Substitutions in a nanobody against a Lysobacter recombinase family protein

The target, a recombinase family protein from Lysobacter: MTTPRTVATYIRTSIHSSEAVTQQIHLTNRFLRTQMGVTSSTIYCDDGYSGVSLERPSLQSLLSDVKAGRVDTIVVSAYDRLSRIHTHLLSLQMHFEQAGVALLTVTPLPHDYLENLHRAEPLAGLFDDQLPQGS

The starting nanobody, numbered sequentially along its chain: QVQLQESGGGLVQAGGSLRLSCAASGSNIINNYRGWYRQAPGKEREFVAGILRNGRIYYADSVKGRFTISRDNDTVYLQMNSLKPEDTAVYYCAAHPSLFVSLADESLYWGQGTQVTVSS

Predicted starting complex, target first:
Amino acid sequence: MTTPRTVATYIRTSIHSSEAVTQQIHLTNRFLRTQMGVTSSTIYCDDGYSGVSLERPSLQSLLSDVKAGRVDTIVVSAYDRLSRIHTHLLSLQMHFEQAGVALLTVTPLPHDYLENLHRAEPLAGLFDDQLPQGS
Amino acid sequence: QVQLQESGGGLVQAGGSLRLSCAASGSNIINNYRGWYRQAPGKEREFVAGILRNGRIYYADSVKGRFTISRDNDTVYLQMNSLKPEDTAVYYCAAHPSLFVSLADESLYWGQGTQVTVSS
């Protein structure tokens, strides 16, 4: 039997707002309880951080806990809480899949989500090894 | 497109057992989430059990210890033991095809449902 792993709730607001944080907590808690039977999760909150950078303290803590094997499920209220940059979303998705971590969103994915990820794949390859220049 | 077919419902006395099955078919089956839901007359559809691609399993509090979800390839099962009249409902299986899972009703593929009736 493997070590127990937790459900993580990731919260982000672009501008400091205790109201927006509370709304995301309530939405994700209700979702976890009613749709998954989960009564508790570990909260990772980046209040007042832009979705265009991965340099967010609670996101980095979450990534560290994923690497350490302490998290098996991540829930967000909407997909853009993780990132507003599609190449970053793709990279995070692939990272979580490789780590065996499920990634859930309360609100529906945009109908063009897969198309946008397809377009991002070439940009991700460009940024992985050679910034900002091609070699 | 994914098609889901439930089977195994029926009438059973309280304390009895049933095993529901949900077969998935269609092209490009991506089963990041498979779940069981139920809807009793006059009530909203509620979550019963779910299994993620990574093997993590979740249960509603009302069925923990009595129901067991399992998966064998594209077929998902719900073993229901110690059934109570309160378990009477139409049981639906659901699936989500993408890696970034949304469990909103409009994001899930649904089966047609199978009736489970538990008599007292």
């Amino acid at each position: 039997m493997t070590t127990p792993r937790t459900v993580a709730t990731y919260i982000r607001t672009s501008i400091h707002s205790s109201e927006a944080v509370t709304q995301q907590i309530h939405l994700t808690n209700r979702f976890l309880r009613t749709q998954m039977g989960v009564t508790s999760s570990t909260i990772y909150c980046d209040d007042g951080y832009s979705g265009v950078s991965l340099e967010r303290p609670s996101l980095q803590s979450l990534l560290s806990d994923v690497k350490a094997g302490r998290v098996d499920t991540i829930v967000v209220s909407a997909y853009d809480r993780l990132s507003r940059i599609h190449t970053h979303l793709l990279s995070l998705q692939m990272h979580f899949e490789q780590a065996g971590v499920a990634l859930l969103t309360v609100t529906p994915l945009p109908h063009d989500y897969l198309e946008n990820l397809h377009r991002a794949e070439p940009l991700a390859g460009l940024f992985d090894d050679q910034l900002p220049q091609g070699s | 497109q994914v098609q889901l077919q439930e089977s195994g419902g029926g009438l059973v006395q309280a304390g009895g057992s049933l095993r529901l099955s949900c077969a998935a078919s269609g092209s490009n089956i991506i089963n990041n989430y498979r779940g069981w839901y139920r809807q009793a007359p006059g009530k909203e559809r509620e979550f019963v059990a779910g299994i993620l691609r990574n093997g993590r399993i979740y249960y509603a509090d009302s069925v923990k210890g009595r129901f067991t979800i399992s998966r064998d390839n594209d077929t998902v099962y719900l073993q229901m033991n110690s059934l109570k009249p309160e378990d009477t409902a139409v049981y639906y299986c659901a699936a989500h095809p993408s890696l970034f899972v949304s469990l909103a009703d409009e994001s899930l593929y649904w089966g047609q449902g199978t009736q489970v009736t538990v008599s007292s």

Every structure here is a computed model, and every binding outcome is predicted rather than measured.

The first step is E106→L in the binder's CDR3, where the glutamate rests against target P108. Does predicted binding drop? Yes, it drops. The variant has no reliable placement on the target, so contacts cannot explain the result, though a charged side chain may suit this spot better than a greasy one.

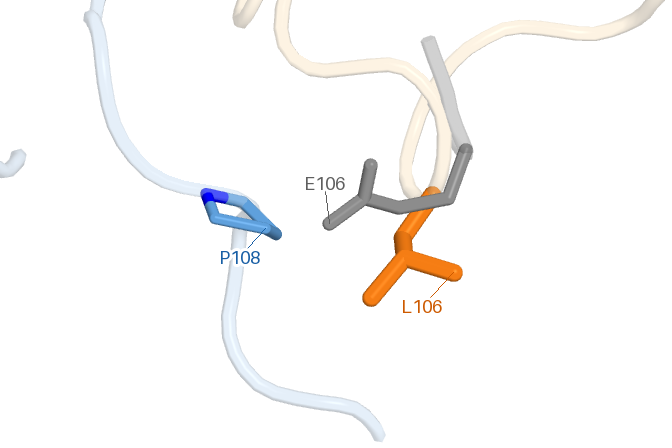
E106→L beside target P108, with the old side chain in gray, the new one in orange and target residues in blue. The close-ups each come from a single predicted structure, whose polar contacts are dashed; the text counts only contacts that most of the models share.

Binder F100, also in CDR3, nestles among target V76, Y79, L82, Q93, L103, L104, T105, L109 and Y113. Is modeled binding enhanced by F100→R? No, it is diminished, and no dependable complex emerges. The pocket is mostly hydrophobic, and burying a charge there in place of an aromatic ring is probably costly.

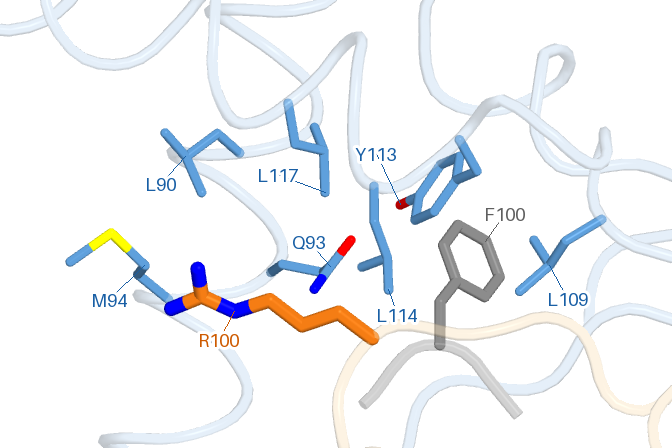
F100→R, overlaid on the earlier pose, among target L90, Q93, M94, L109, Y113, L114 and L117.

The next step pairs Y58→R with F100→M. Binder Y58, in CDR2, lies against target M36 and V38 and hydrogen-bonds to T73, while F100 fills its pocket. Is the pair expected to make the binder stick better? No, predicted binding is worse, and the docking is uncertain. Methionine may fill the pocket less well than a ring, but the two substitutions' effects cannot be separated.

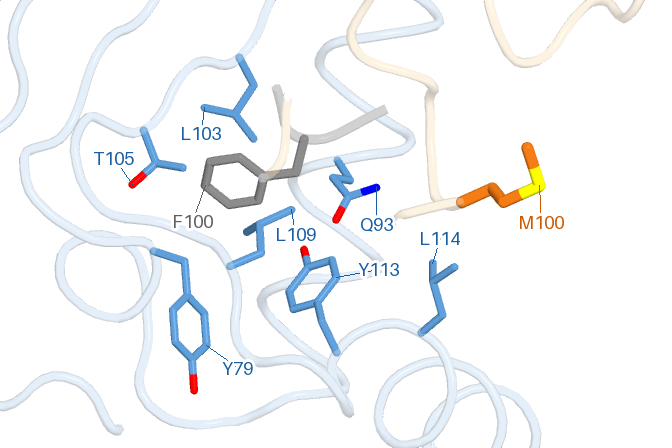
F100→M, overlaid on the earlier pose, among target Y79, Q93, L103, T105, L109, Y113 and L114.

Binder Y33, in CDR1, makes no consistent contact with the target. What impact does Y33→R have? Computed binding strength decreases, and the variant finds no convincing position. No lost contact accounts for this; the tyrosine might help support the binder's own loops.

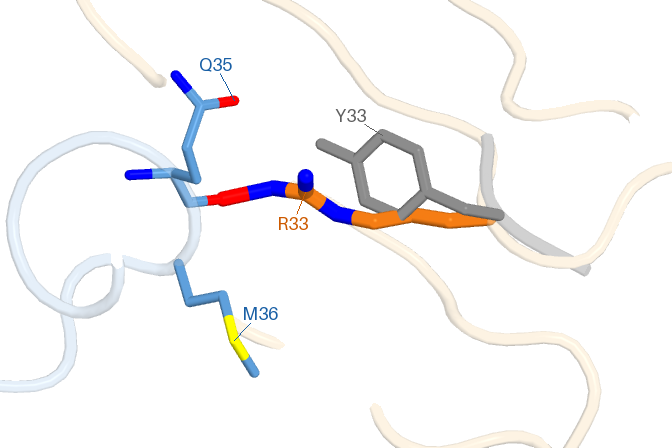
Y33→R with target Q35 and M36.

Binder S102, in CDR3, hydrogen-bonds to the backbone of target T107. Should we expect S102→G to leave binding intact, or change it? The prediction is a change for the worse, with no trustworthy pose. Glycine removes the hydroxyl and may also make the loop too flexible. The starting sequence remains the working design.

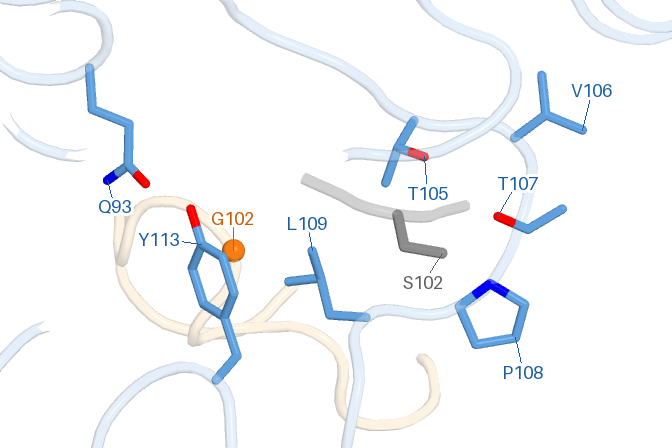
S102→G, overlaid on the earlier pose, near target Q93, T105 through L109, and Y113.

Y58→L replaces the binder tyrosine that touches target M36, V38 and T73. Does this variant bind better or worse than the working design? Far better, by prediction, and it is carried forward. L58 keeps contact with target M36, and binder L52 and L103 now both reach target L104, although the hydrogen bonds from binder positions 58 and 102 disappear. A smaller nonpolar side chain plausibly lets the neighboring hydrophobic surfaces settle together.

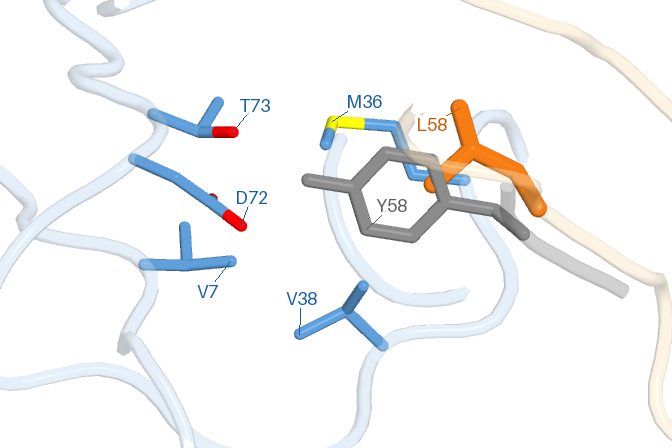
Y58→L with target V7, M36, V38, D72 and T73.

Binder S102 now only grazes target T105, T107, P108 and L109. Consider S102→I: does modeled binding drop? Yes, sharply, and the variant cannot be placed with confidence. Light contact need not mean spare room, and a bulky, branched side chain may distort this part of the loop.

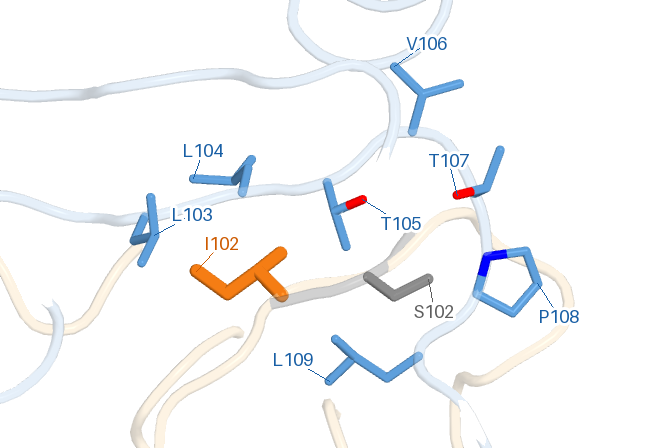
S102→I, overlaid on the earlier pose, beside target L103 through L109.

S102→T adds just a methyl group to the same lightly engaged serine. Is predicted binding enhanced? No, it is greatly diminished. T102 hydrogen-bonds to the backbone of target T105 and V106 and presses against T105 and P108. However, binder L52 loses target L104, and binder F100 loses target V76 and L104. Threonine, like isoleucine, branches close to the backbone, and accommodating that branch may pull more valuable hydrophobic contacts apart.

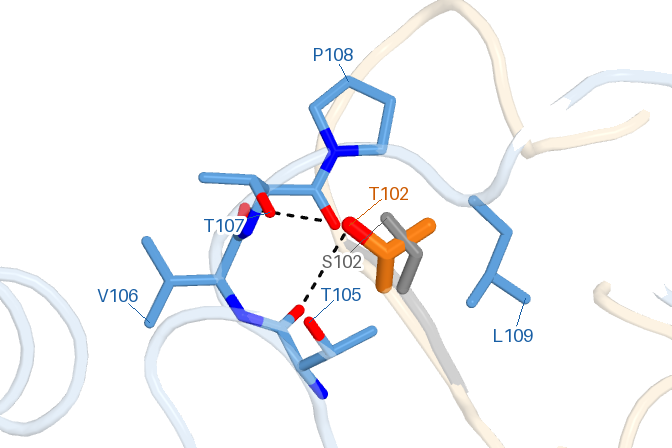
S102→T beside target T105, V106, T107, P108 and L109.

Binder L99, in CDR3, leans on target E97. Would L99→F make the binder stick better? Yes, it improves computed binding and joins the working design. F99 spreads across target Q93, F96, E97 and L103, while binder R56 stops packing against target D72. The broad ring likely covers this patch between helix and strand more fully than leucine can.

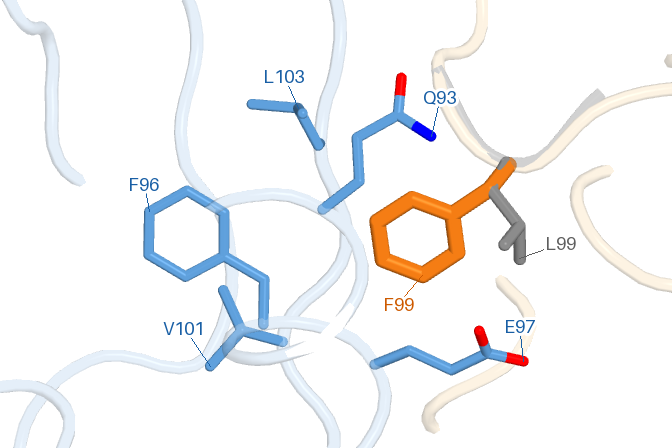
L99→F with target Q93, F96, E97, V101 and L103.

Binder V101, in CDR3, pairs its backbone with target L103 and T105 and lays its side chain on target L104. What is the impact of V101→G? Predicted binding strength decreases. G101 keeps the pairing and adds a backbone hydrogen bond to target Y79. Some contacts appear elsewhere, but binder L52 loses target A102 and L104, and binder R56 loses its bond to target T73. Valine probably both covers the target strand and steadies the loop.

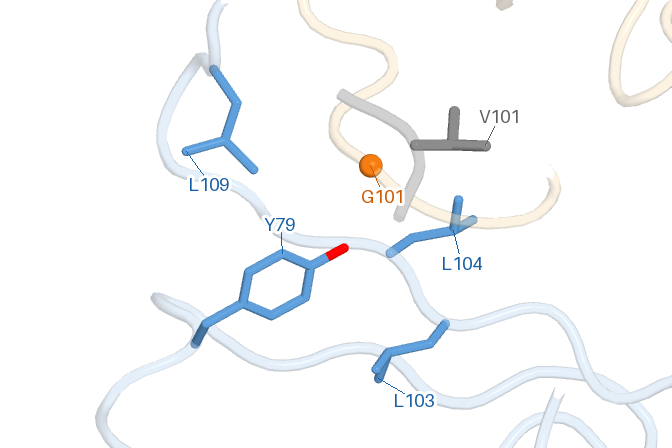
V101→G with target Y79, L103, L104 and L109.

Now L58→N accompanies V101→G, replacing the binder side chains that touch target M36 and L104, respectively. Should binding stay intact, or change? In the model it changes for the worse. N58 only brushes target M36, G37 and V38, while G101 bonds as before. Binder Y37 gains a hydrogen bond to the backbone of target Q35, but the losses include binder R53's salt bridge to target E97. A polar amide seems a poor partner for methionine, though the glycine alone could explain the decline.

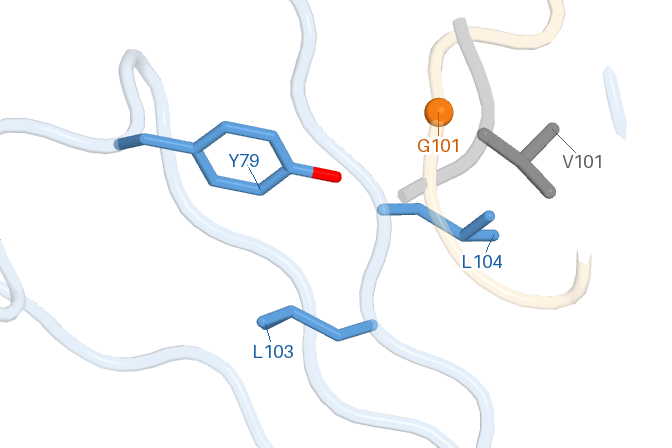
V101→G in the paired variant, with target Y79, L103 and L104.

F99→Y and A104→N come together in CDR3, where F99 covers target Q93, F96, E97 and L103 and A104 touches target P108. Is this variant better or worse than the working design? Better: predicted binding improves, and both substitutions are kept. Y99 retains the ring's contacts and adds hydrogen bonds to the backbone of target F96, E97 and V101, whereas N104 hardly reaches P108. In CDR2, R53, N54 and R56 gain contacts with target A102, T73 and D72, respectively, while binder F100 loses target Q93. The new hydroxyl is an appealing explanation, but neither substitution is tested alone.

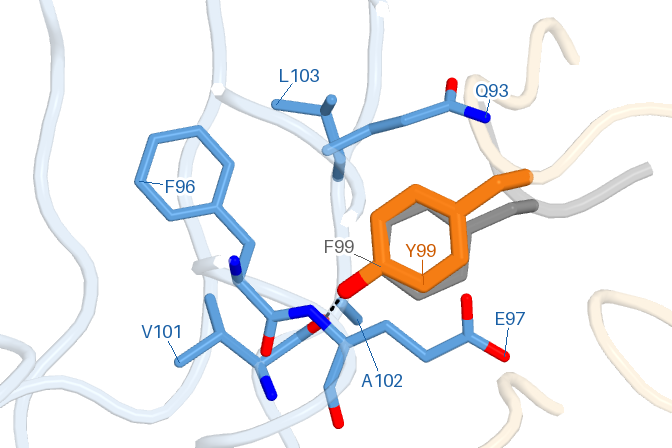
F99→Y with target Q93, F96, E97, V101, A102 and L103.

In this new working design, binder V101 still pairs with target L103 and T105 and covers L104. Does V101→G lower modeled binding here? Yes, steeply. G101 keeps the pairing and bonds to target Y79, but the binder shifts. Despite new contacts elsewhere, its L52 leaves target A102 and L104, and its R53 no longer lies against target E97. Backbone bonds alone apparently cannot hold the earlier arrangement.

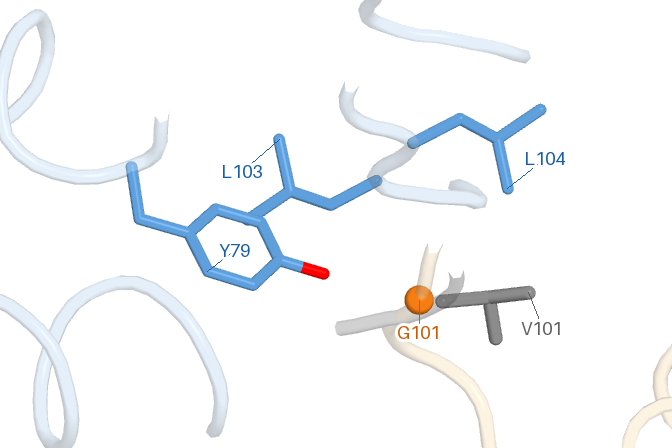
V101→G with target Y79, L103 and L104.

Binder S98, in CDR3, touches target L114, and binder V101 sits on target L104. Is computed binding enhanced by S98→L together with V101→G? No, it is much diminished. L98 touches the same L114, G101 makes its familiar backbone bonds, and the binder again shifts, giving up those L52 and R53 contacts. The resemblance to the previous step suggests that glycine is responsible and leucine fails to compensate.

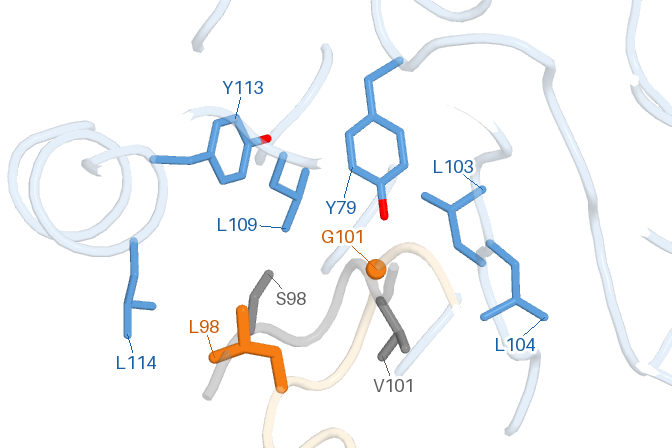
V101→G and S98→L with target Y79, L103, L104, L109, Y113 and L114.

Take R56→Y with Y99→R. Binder R56 touches target M36, forms a salt bridge with D72 and hydrogen-bonds to T73, while binder Y99 covers and bonds to the patch around target F96 and E97. Does the pair help the binder stick? No, predicted binding is far worse, with no reliable arrangement of the complex. Losing the charge at 56, the ring at 99, or both could be the cause.

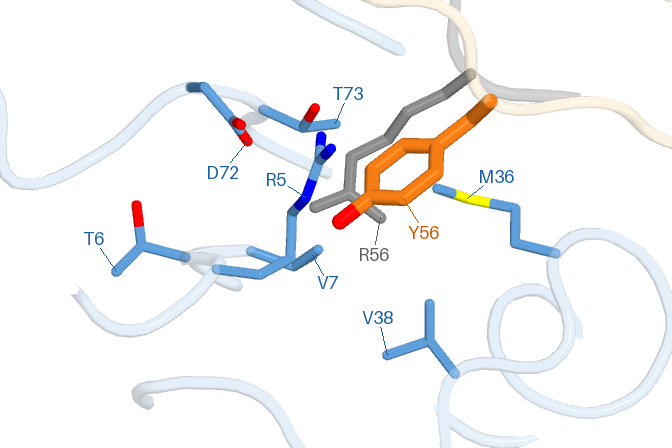
R56→Y with target R5, T6, V7, M36, V38, D72 and T73.

The best design overall carries Y58→L, L99→Y and A104→N, has a confidently modeled interface, and is predicted to bind far better than the start.

Its sequence is: QVQLQESGGGLVQAGGSLRLSCAASGSNIINNYRGWYRQAPGKEREFVAGILRNGRILYADSVKGRFTISRDNDTVYLQMNSLKPEDTAVYYCAAHPSYFVSLNDESLYWGQGTQVTVSS

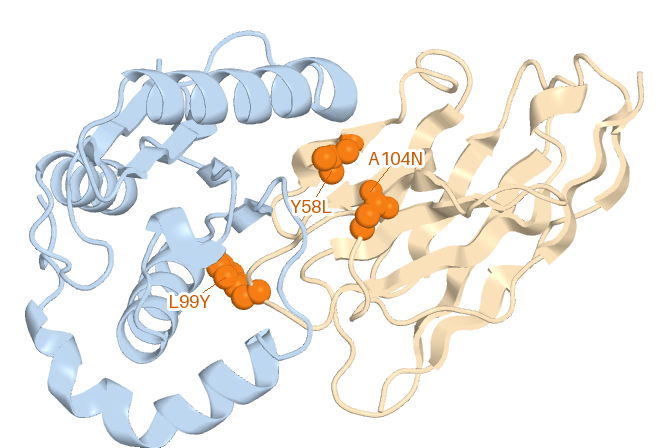
The final complex, with the target in pale blue, the binder in pale orange and side chains that differ from the start as orange spheres.

For this target, the predictions favor a binder whose CDR3 carries the core of the interface: an aromatic ring at 99 against target F96 and E97, phenylalanine at 100 in the hydrophobic pocket, and valine at 101 pairing with the target strand and covering L104. In CDR2 they favor a compact nonpolar leucine at 58 against target M36. The best design also keeps L52 on target A102 and L104, and the positive R53 and R56 opposite target E97 and D72.

The predictions argue against a charge at binder position 100, glycine at 101, and either glycine or a branched side chain in place of S102. They also prefer binder Y33 and E106 to the replacements tried. Added hydrogen bonds look worthwhile only when the hydrophobic packing around them survives.